Scientist: How does a nanobody grip a site where a strand bearing acidic and greasy side chains runs beside the end of a helix? It has polar groups to satisfy and nonpolar surface to cover.

The target is thioredoxin from Cyanophyceae: MAAEYIADEAAFDALVKDNSVVVVDCTASWCGPCKLVAPLMDQLSDEYAGKATVSKLDLDANKAVAKRFGIKSIPAVMVFKNGELMDTLVGVKPYSMFSEAVTSYL

The starting nanobody is: EVQLVESGGGVVQPGGSLRLSCAASGFTIRYGPMAWYRQAAGIERELIASIKIDGTTNYVDSVKGRFTISRDNSENTMYLQMNSLRAEDTGLYYCARLRVISGEVAYWGQGTLVTVSS

Structure prediction before any mutation:
């Protein structure tokens, strides 16, 4: 099941508030390295279906979110637990780093 | 909700031993780094022992060889075995769950008091 895009900041706020563990892949269409992370987010969404919510956020359309969380480079993958940002993984990472972070907050 | 509940504190003579427990709920300790901190009067909380996901432990010099951090994944509980206790070990002992990437404390327990006095 592919990770879906979050429509706007209000949807982002609702998603992280309403779900126990949320992964947000902060990305943009111009970002070459983001293309390496996107399929890993789809894989993560599949593996953690029913346990964690995995979504993508276009930071060009949501610059306020980048400012709120101090995101200075992309790809940046944010992991939330009960509405609180727990960790941010910046750059291209192996799948195991993403899956271990998610598992640690389940 | 995440909770960390410390127990096992008390009054002990110098040279004595205590075992502290930290019962965790709302997450599985096997998959998260954990630590013990202590706070003496008038001093900031200090990290004294930690255990990584892979089981690797670290200690500050002042407790090395005397304290042992461990965990029981089946009980979802972390321990601190404290031997050869000294007066300077007196303080509030906190268990903590650490953030995986940053290493900062994500969740604190309420603390358990250890008093070492003759």
């Amino acid at each position: 099941m592919a990770a879906e895009y979050i429509a706007d900041e209000a949807a982002f706020d609702a998603l992280v508030k309403d779900n126990s563990v949320v992964v947000v892949d902060c990305t943009a269409s111009w970002c070459g390295p983001c293309k390496l992370v996107a399929p890993l987010m789809d894989q993560l969404s599949d593996e953690y279906a029913g346990k964690a919510t995995v979504s993508k956020l276009d930071l060009d359309a949501n610059k306020a979110v980048a400012k709120r969380f101090g995101i200075k480079s992309i790809p940046a993958v944010m992991v939330f637990k009960n509405g609180e940002l727990m960790d941010t993984l910046v750059g291209v990472k192996p799948y195991s780093m993403f899956s271990e972070a998610v598992t640690s907050y389940l | 909700e995440v909770q960390l509940v410390e127990s096992g504190g008390g009054v002990v003579q110098p040279g004595g031993s205590l075992r502290l427990s930290c019962a965790a709920s709302g997450f599985t300790i096997r998959y998260g780094p954990m630590a013990w901190y202590r706070q003496a009067a008038g001093i900031e909380r200090e990290l004294i022992a930690s255990i990584k996901i892979d089981g690797t432990t670290n200690y500050v010099d002042s407790v090395k060889g005397r304290f042992t951090i461990s965990r029981d994944n089946s009980e979802n509980t972390m321990y601190l075995q404290m031997n050869s206790l000294r007066a300077e070990d007196t303080g509030l002992y906190y268990c903590a769950r650490l953030r995986v990437i940053s290493g900062e404390v994500a969740y604190w327990g309420q603390g358990t008091l250890v008093t070492v006095s003759s």

Colleague: The structures and binding effects here are all computed predictions, not experimental measurements. Numbering runs sequentially along each chain, without an antibody scheme.

Initially, the binder's CDR3 loop makes most of the contacts. Its Arg99 pairs with target Glu84, its backbone hydrogen-bonds to target Asp87, and its Arg97 and Val100 meet the helix.

Scientist: The opening round combines p.Arg99Trp and p.Ala106Ile in CDR3. What happens?

Colleague: Besides that salt bridge, Arg99 hydrogen-bonds to the backbone of target Leu85 and Met86 and rests against Met86, which Ala106 only grazes. Predicted binding is reduced, and no reliable pose emerges. Losing arginine's polar contacts is a plausible cause, though the two mutations aren't separated.

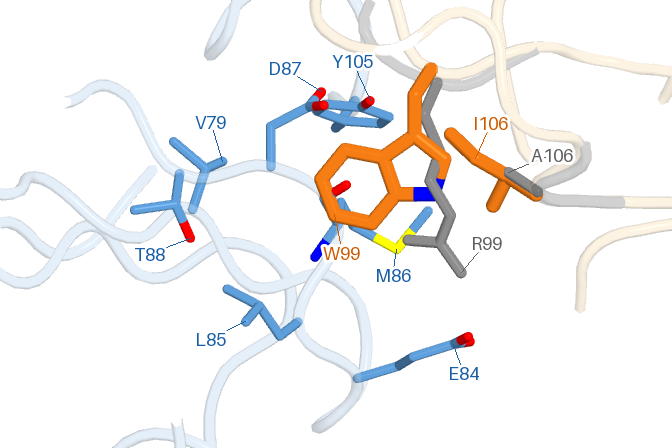
Mutations p.Arg99Trp and p.Ala106Ile are overlaid on the earlier pose near target Glu84 and Met86, with old side chains gray, new ones orange and target residues blue. Throughout, dashed lines are the polar contacts of just the one model drawn; the text goes by what most predictions agree on, which may be fewer bonds.

Scientist: Back on the starting design, what about p.Val100Phe?

Colleague: Val100 lies against target Tyr105, and its backbone hydrogen-bonds to Asp87 and Tyr105. The variant is predicted to bind far more tightly and becomes the best design so far. Phe100 keeps those contacts and also covers target Glu100, Ala101 and Ser104, while binder Tyr31 gains a backbone hydrogen bond to Ser104. The ring probably buries helix surface beyond valine's reach.

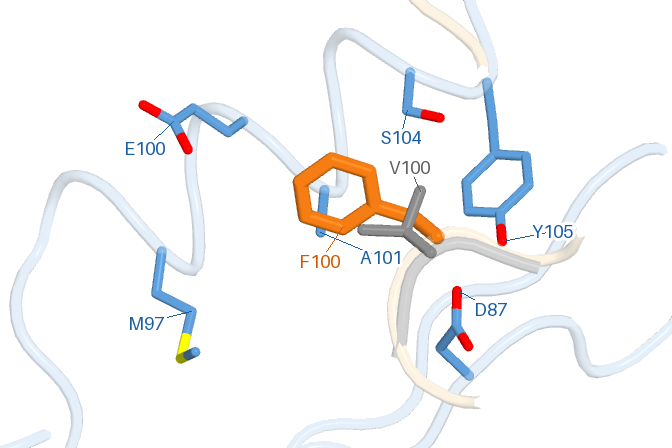
Mutation p.Val100Phe is shown with target Glu100, Ala101, Ser104 and Tyr105.

Scientist: With Phe100 carried forward, how does p.Gly32Lys in CDR1 fare?

Colleague: Gly32 just brushes target Ser104. The variant scores far below the best design so far and has no dependable pose. There may be little room for a side chain here.

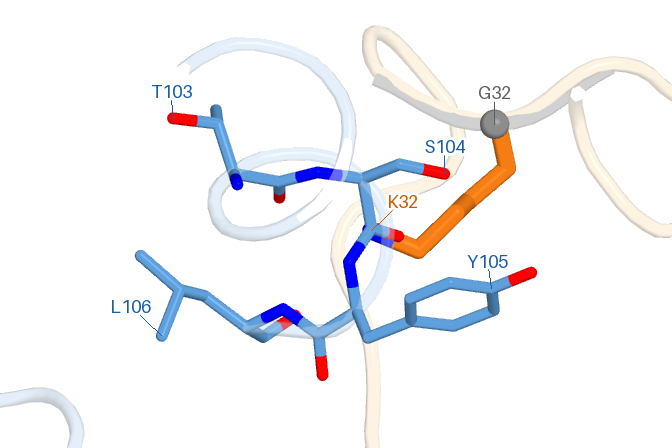
Mutation p.Gly32Lys is overlaid on the earlier pose beside target Thr103 through Leu106.

Scientist: And p.Gly26Trp with p.Arg97Tyr?

Colleague: Gly26, in CDR1, hydrogen-bonds through its backbone to target Lys81. Arg97 hydrogen-bonds to target Ser104 and leans on Tyr105. This is expected to be a much weaker binder, and its placement is uncertain. Either bulky ring could disturb those polar contacts.

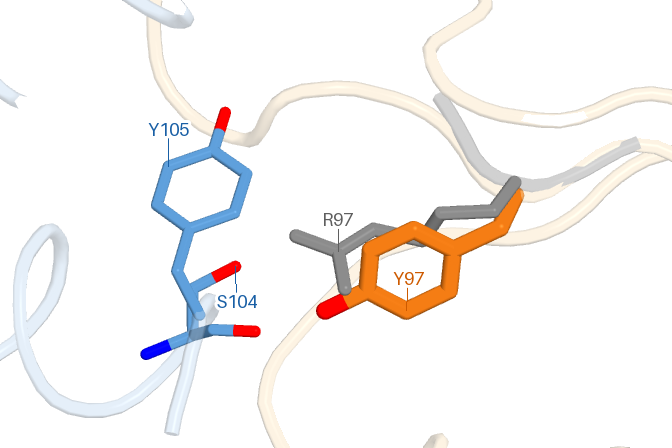
Mutation p.Arg97Tyr is overlaid on the earlier pose near target Ser104 and Tyr105.

Scientist: What does p.Phe100Glu do?

Colleague: It replaces the ring covering the target helix. Predicted binding is sharply reduced, with no convincing pose. A carboxylate is costly to bury, and target Asp87 and Glu100 probably repel it.

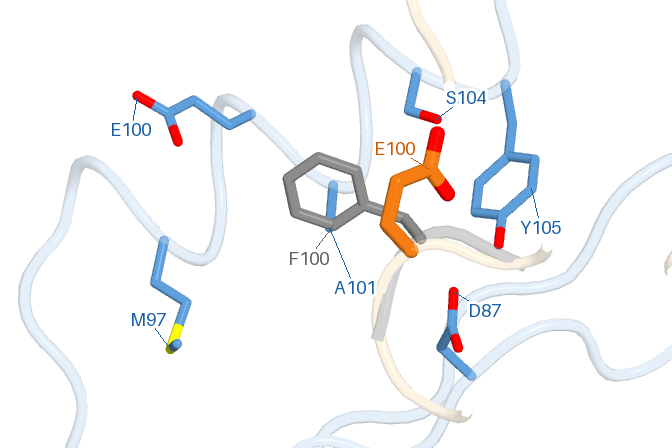
Mutation p.Phe100Glu is overlaid on the earlier pose near target Asp87, Glu100 and Tyr105.

Scientist: How about p.Phe27Val with p.Ile101Leu?

Colleague: Phe27, in CDR1, skims target Leu106. Ile101, in CDR3, sits against target Asp87 and Leu89, its backbone bonded to Asp87. The modelled interface improves, so both mutations are kept.

Leu101 retains those contacts, and Val27 lightly touches target Lys81, Tyr105 and Leu106. Binder Thr28 gains a hydrogen bond to Leu106's backbone, although binder Tyr31 and Arg97 each lose a bond to Ser104, and Arg97 leaves Tyr105. CDR1 may settle better against the target's chain end, but neither mutation earns sole credit.

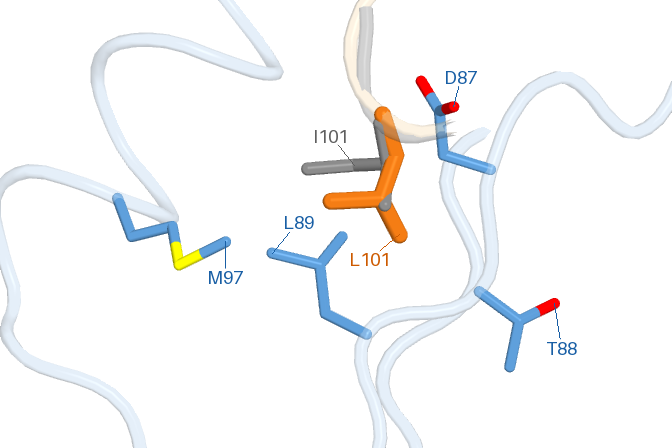
Mutation p.Ile101Leu appears beside target Asp87 and Leu89.

Scientist: From there, what of p.Gly26Pro and p.Gly32Glu?

Colleague: Gly26 has its backbone bond to target Lys81, and Gly32 grazes Ser104. The pair is predicted to bind much more weakly, without a trustworthy pose. Proline could restrict the loop's shape, or glutamate could crowd the helix.

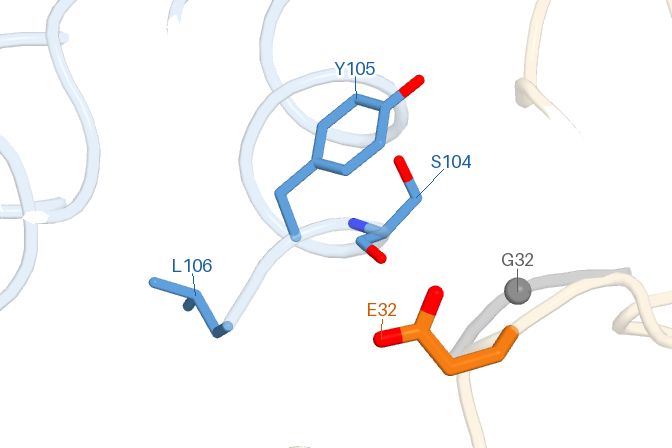
Mutation p.Gly32Glu is overlaid on the earlier pose beside target Ser104 through Leu106.

Scientist: What follows from p.Ile29Val and p.Ser102Thr?

Colleague: Ile29, in CDR1, has no lasting target contact, and Ser102, in CDR3, now only brushes target Asp87. Predicted binding is improved, and both carry forward. Val29 and Thr102 touch no more than their predecessors, so the contacts don't explain the gain.

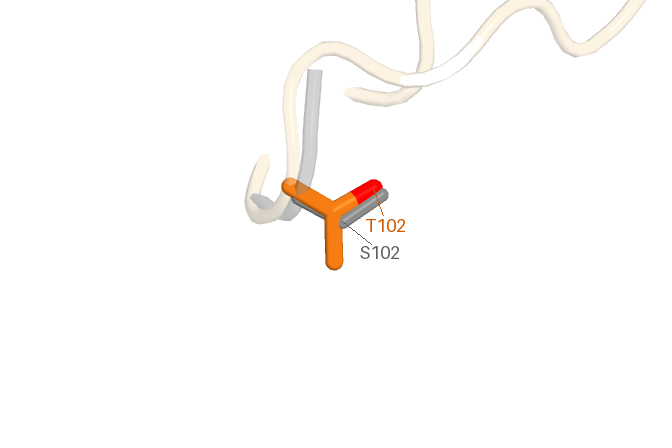
Mutation p.Ser102Thr is shown, with no target residue close enough to draw.

Scientist: And p.Gly32Thr?

Colleague: That again replaces the glycine beside target Ser104. It scores far below the best design so far, with no settled pose. Even a modest, neutral side chain is costly, suggesting tight space or a backbone shape that favors glycine.

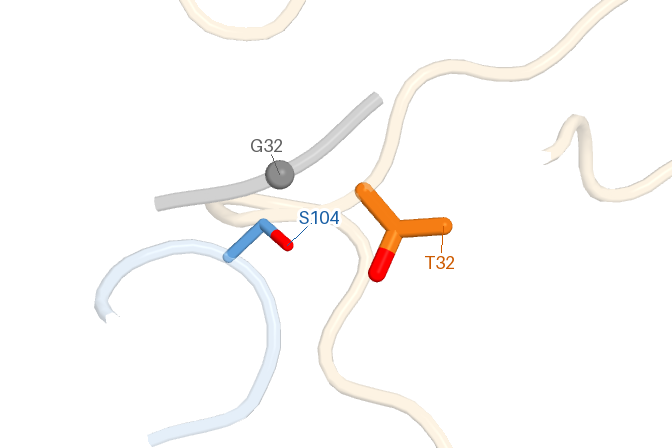
Mutation p.Gly32Thr appears next to target Ser104.

Scientist: What about p.Thr57Ile in CDR2?

Colleague: Thr57 makes no persistent contact with the target. Predicted binding is essentially unchanged, and the mutation isn't kept. Isoleucine makes none either, presumably because this position lies outside the interface.

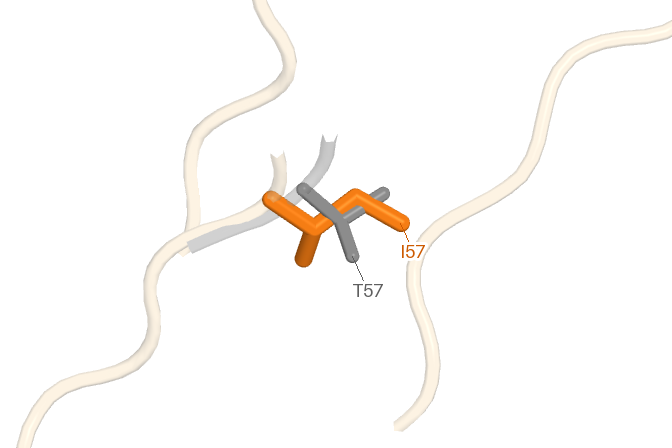
Mutation p.Thr57Ile is shown, with no target residue within drawing range.

Scientist: Suppose p.Val27Phe and p.Leu101Ile restore those starting residues?

Colleague: Val27 skims target Lys81, Tyr105 and Leu106, while Leu101 now packs against and bonds to Asp87 alone. The modelled interface deteriorates greatly. Ile101 reaches target Leu89, Phe27 grazes Ser104 and Leu106, binder Arg97 returns to Tyr105, and Phe100 recovers a lapsed backbone bond to Asp87. However, binder Thr28 loses its hydrogen bonds to target Leu106, which may outweigh those gains.

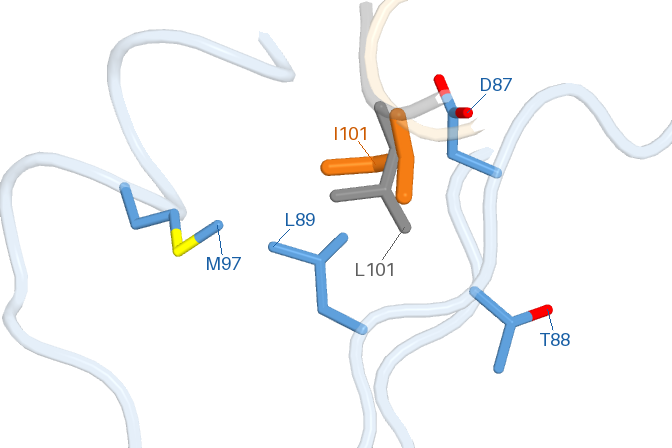
Mutation p.Leu101Ile is drawn with target Asp87 and Leu89.

Scientist: How do p.Tyr31Glu and p.Leu101Asn fare?

Colleague: Tyr31 rests on target Thr103, and Leu101 on Asp87. The result is expected to be a far weaker binder and cannot be placed confidently. Both mutations remove nonpolar surface, so either could be responsible.

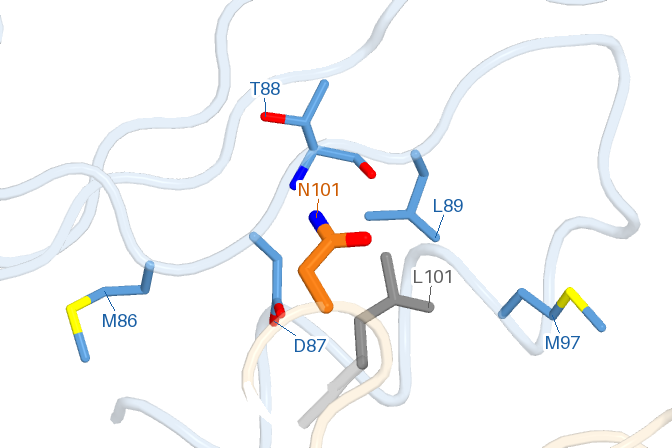
Mutation p.Leu101Asn appears beside target Met86 through Leu89.

Scientist: And p.Leu101Phe alone?

Colleague: Leucine meets target Asp87 through both packing and a backbone bond. Predicted binding is greatly reduced. Phenylalanine keeps both and adds target Leu89 and Met97, so the contacts don't explain the loss. Perhaps the ring fits only with strain.

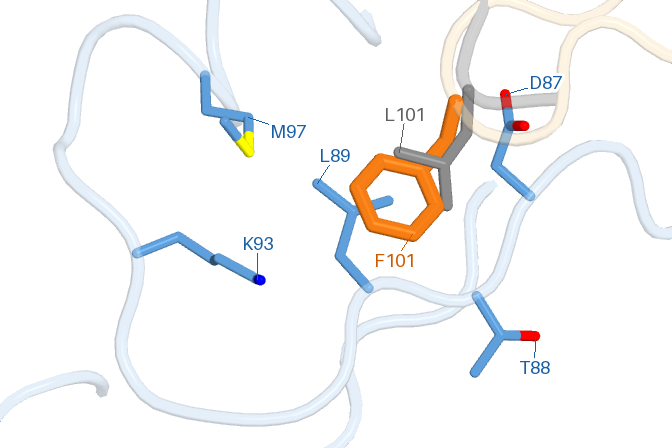
Mutation p.Leu101Phe is shown with target Asp87, Leu89 and Met97.

Scientist: What comes of p.Gly32Asn with p.Phe100Ser?

Colleague: Gly32 borders target Ser104, while Phe100 covers the helix and bonds to Tyr105. This variant is predicted to bind far more weakly, with no reliable pose. Losing either the glycine or the ring could suffice, judging from earlier rounds.

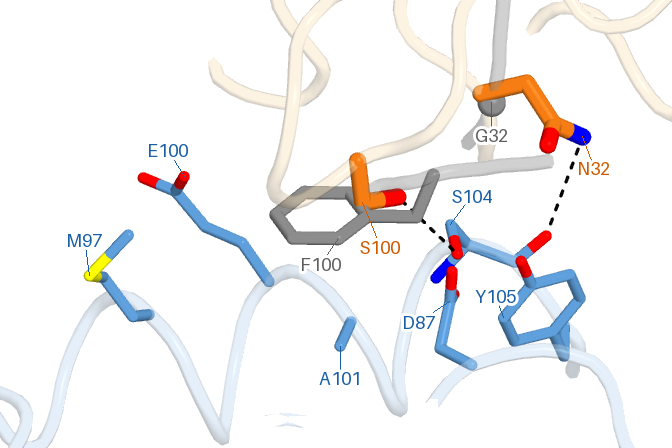
Mutations p.Phe100Ser and p.Gly32Asn appear with target Glu100, Ala101, Ser104 and Tyr105.

Scientist: And p.Tyr31Lys with p.Phe100Trp?

Colleague: Both old rings lie on the target helix, Tyr31 at Thr103 and Phe100 across Glu100, Ala101, Ser104 and Tyr105. The pair scores below the best design so far. Lys31 still meets Thr103, and Trp100 keeps phenylalanine's contacts while adding target Met97. Tryptophan may be oversized, or lysine may pack less well than tyrosine.

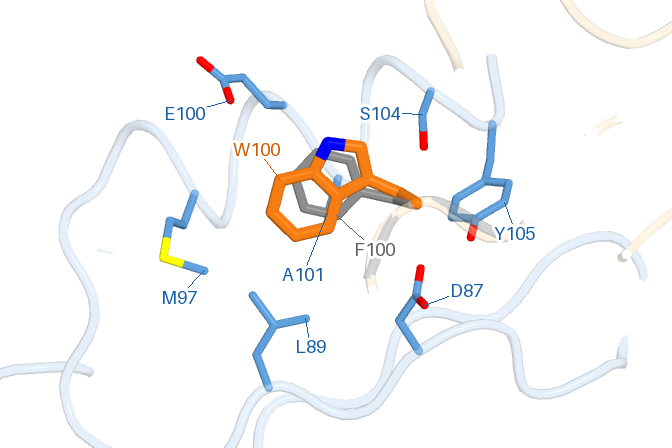
Mutation p.Phe100Trp is drawn with target Met97, Ala101 and Tyr105.

Scientist: What about p.Tyr31Trp and p.Gly32Arg?

Colleague: Tyr31 contacts target Thr103, and Gly32 skims Ser104. Predicted binding is much reduced, and the pose is unresolved. That fits a need for glycine, leaving tryptophan's own effect unknown.

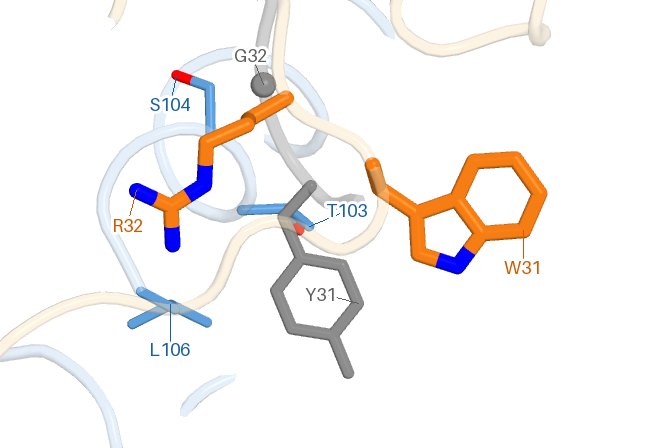
Mutations p.Tyr31Trp and p.Gly32Arg are overlaid on the earlier pose near target Thr103 and Ser104.

Scientist: How does p.Leu101Lys do?

Colleague: Leu101 lies against the acidic target Asp87. The variant is expected to be a much weaker binder, with no credible pose. A salt bridge might seem possible, but nearby target Leu89 and Met97 probably make a poor environment for a charge.

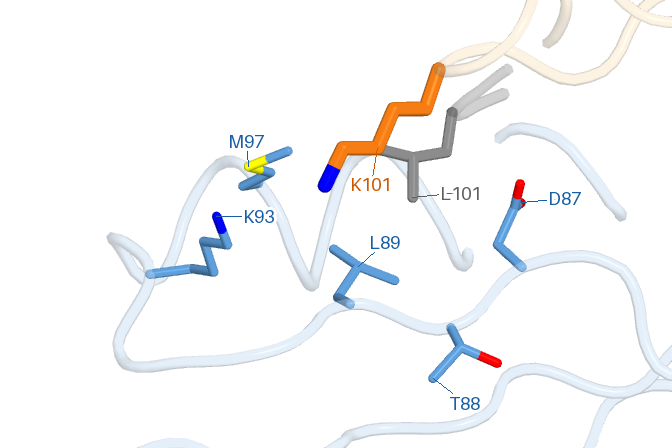
Mutation p.Leu101Lys is overlaid on the earlier pose near target Asp87, Leu89 and Met97.

Scientist: And p.Val27Gly with p.Ala106Leu?

Colleague: Val27 brushes target Lys81, Tyr105 and Leu106, and Ala106 grazes Met86. The modelled interface deteriorates severely. The binder's new leucine settles against Met86, but Gly27 has no lasting contact and the pose shifts. Binder Gly26 and Thr28 lose their hydrogen bonds to target Lys81 and Leu106, probably costing more than the added packing returns.

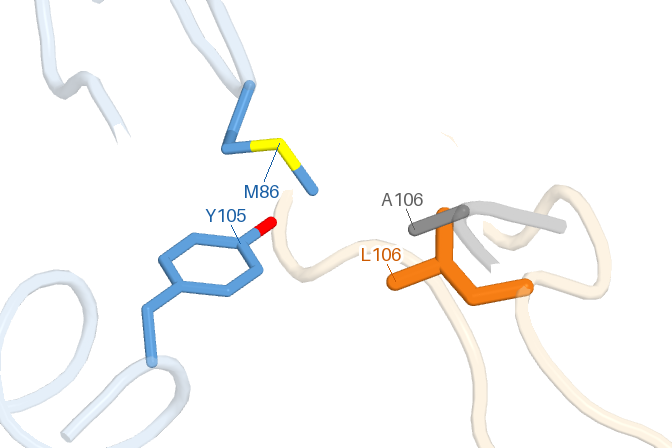
Mutation p.Ala106Leu appears with target Met86 and Tyr105.

Scientist: Which design is best overall?

Colleague: The one carrying p.Phe27Val, p.Ile29Val, p.Val100Phe, p.Ile101Leu and p.Ser102Thr. It is predicted to bind far more tightly than the start, with moderate confidence in its modelled interface.

Its sequence is: EVQLVESGGGVVQPGGSLRLSCAASGVTVRYGPMAWYRQAAGIERELIASIKIDGTTNYVDSVKGRFTISRDNSENTMYLQMNSLRAEDTGLYYCARLRFLTGEVAYWGQGTLVTVSS

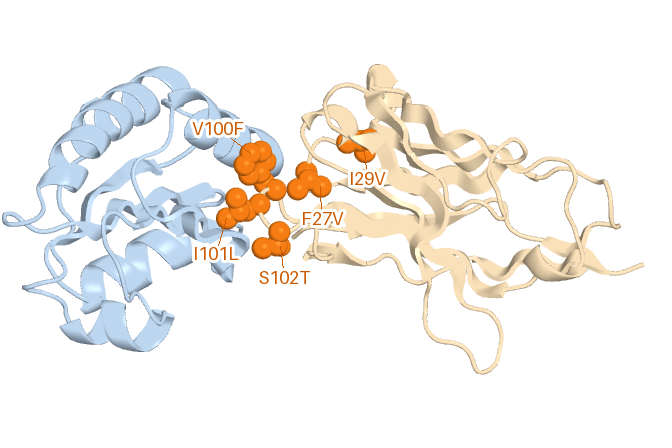
The final complex shows the target in pale blue and the binder in pale orange, with side chains that differ from the start as orange spheres.

Scientist: So what does this target want from a binder?

Colleague: In CDR3, the predictions favor phenylalanine at position 100 to cover the target helix, the clearest single gain. At 101 they favor a medium aliphatic side chain, here leucine, with its backbone bonded to target Asp87. Binder Arg99 supplies the salt bridge to target Glu84 and bonds to the strand, while Arg97 bonds to the backbone of target Ser104, though neither arginine is varied alone.

In CDR1, they favor keeping Gly32, with Tyr31 on target Thr103 and Gly26 and Thr28 bonded to target Lys81 and Leu106, an arrangement seen with valine at 27. They argue against side chains at binder position 32, acid at 100, lysine or phenylalanine at 101, and extra packing that comes at the expense of CDR1's hydrogen bonds.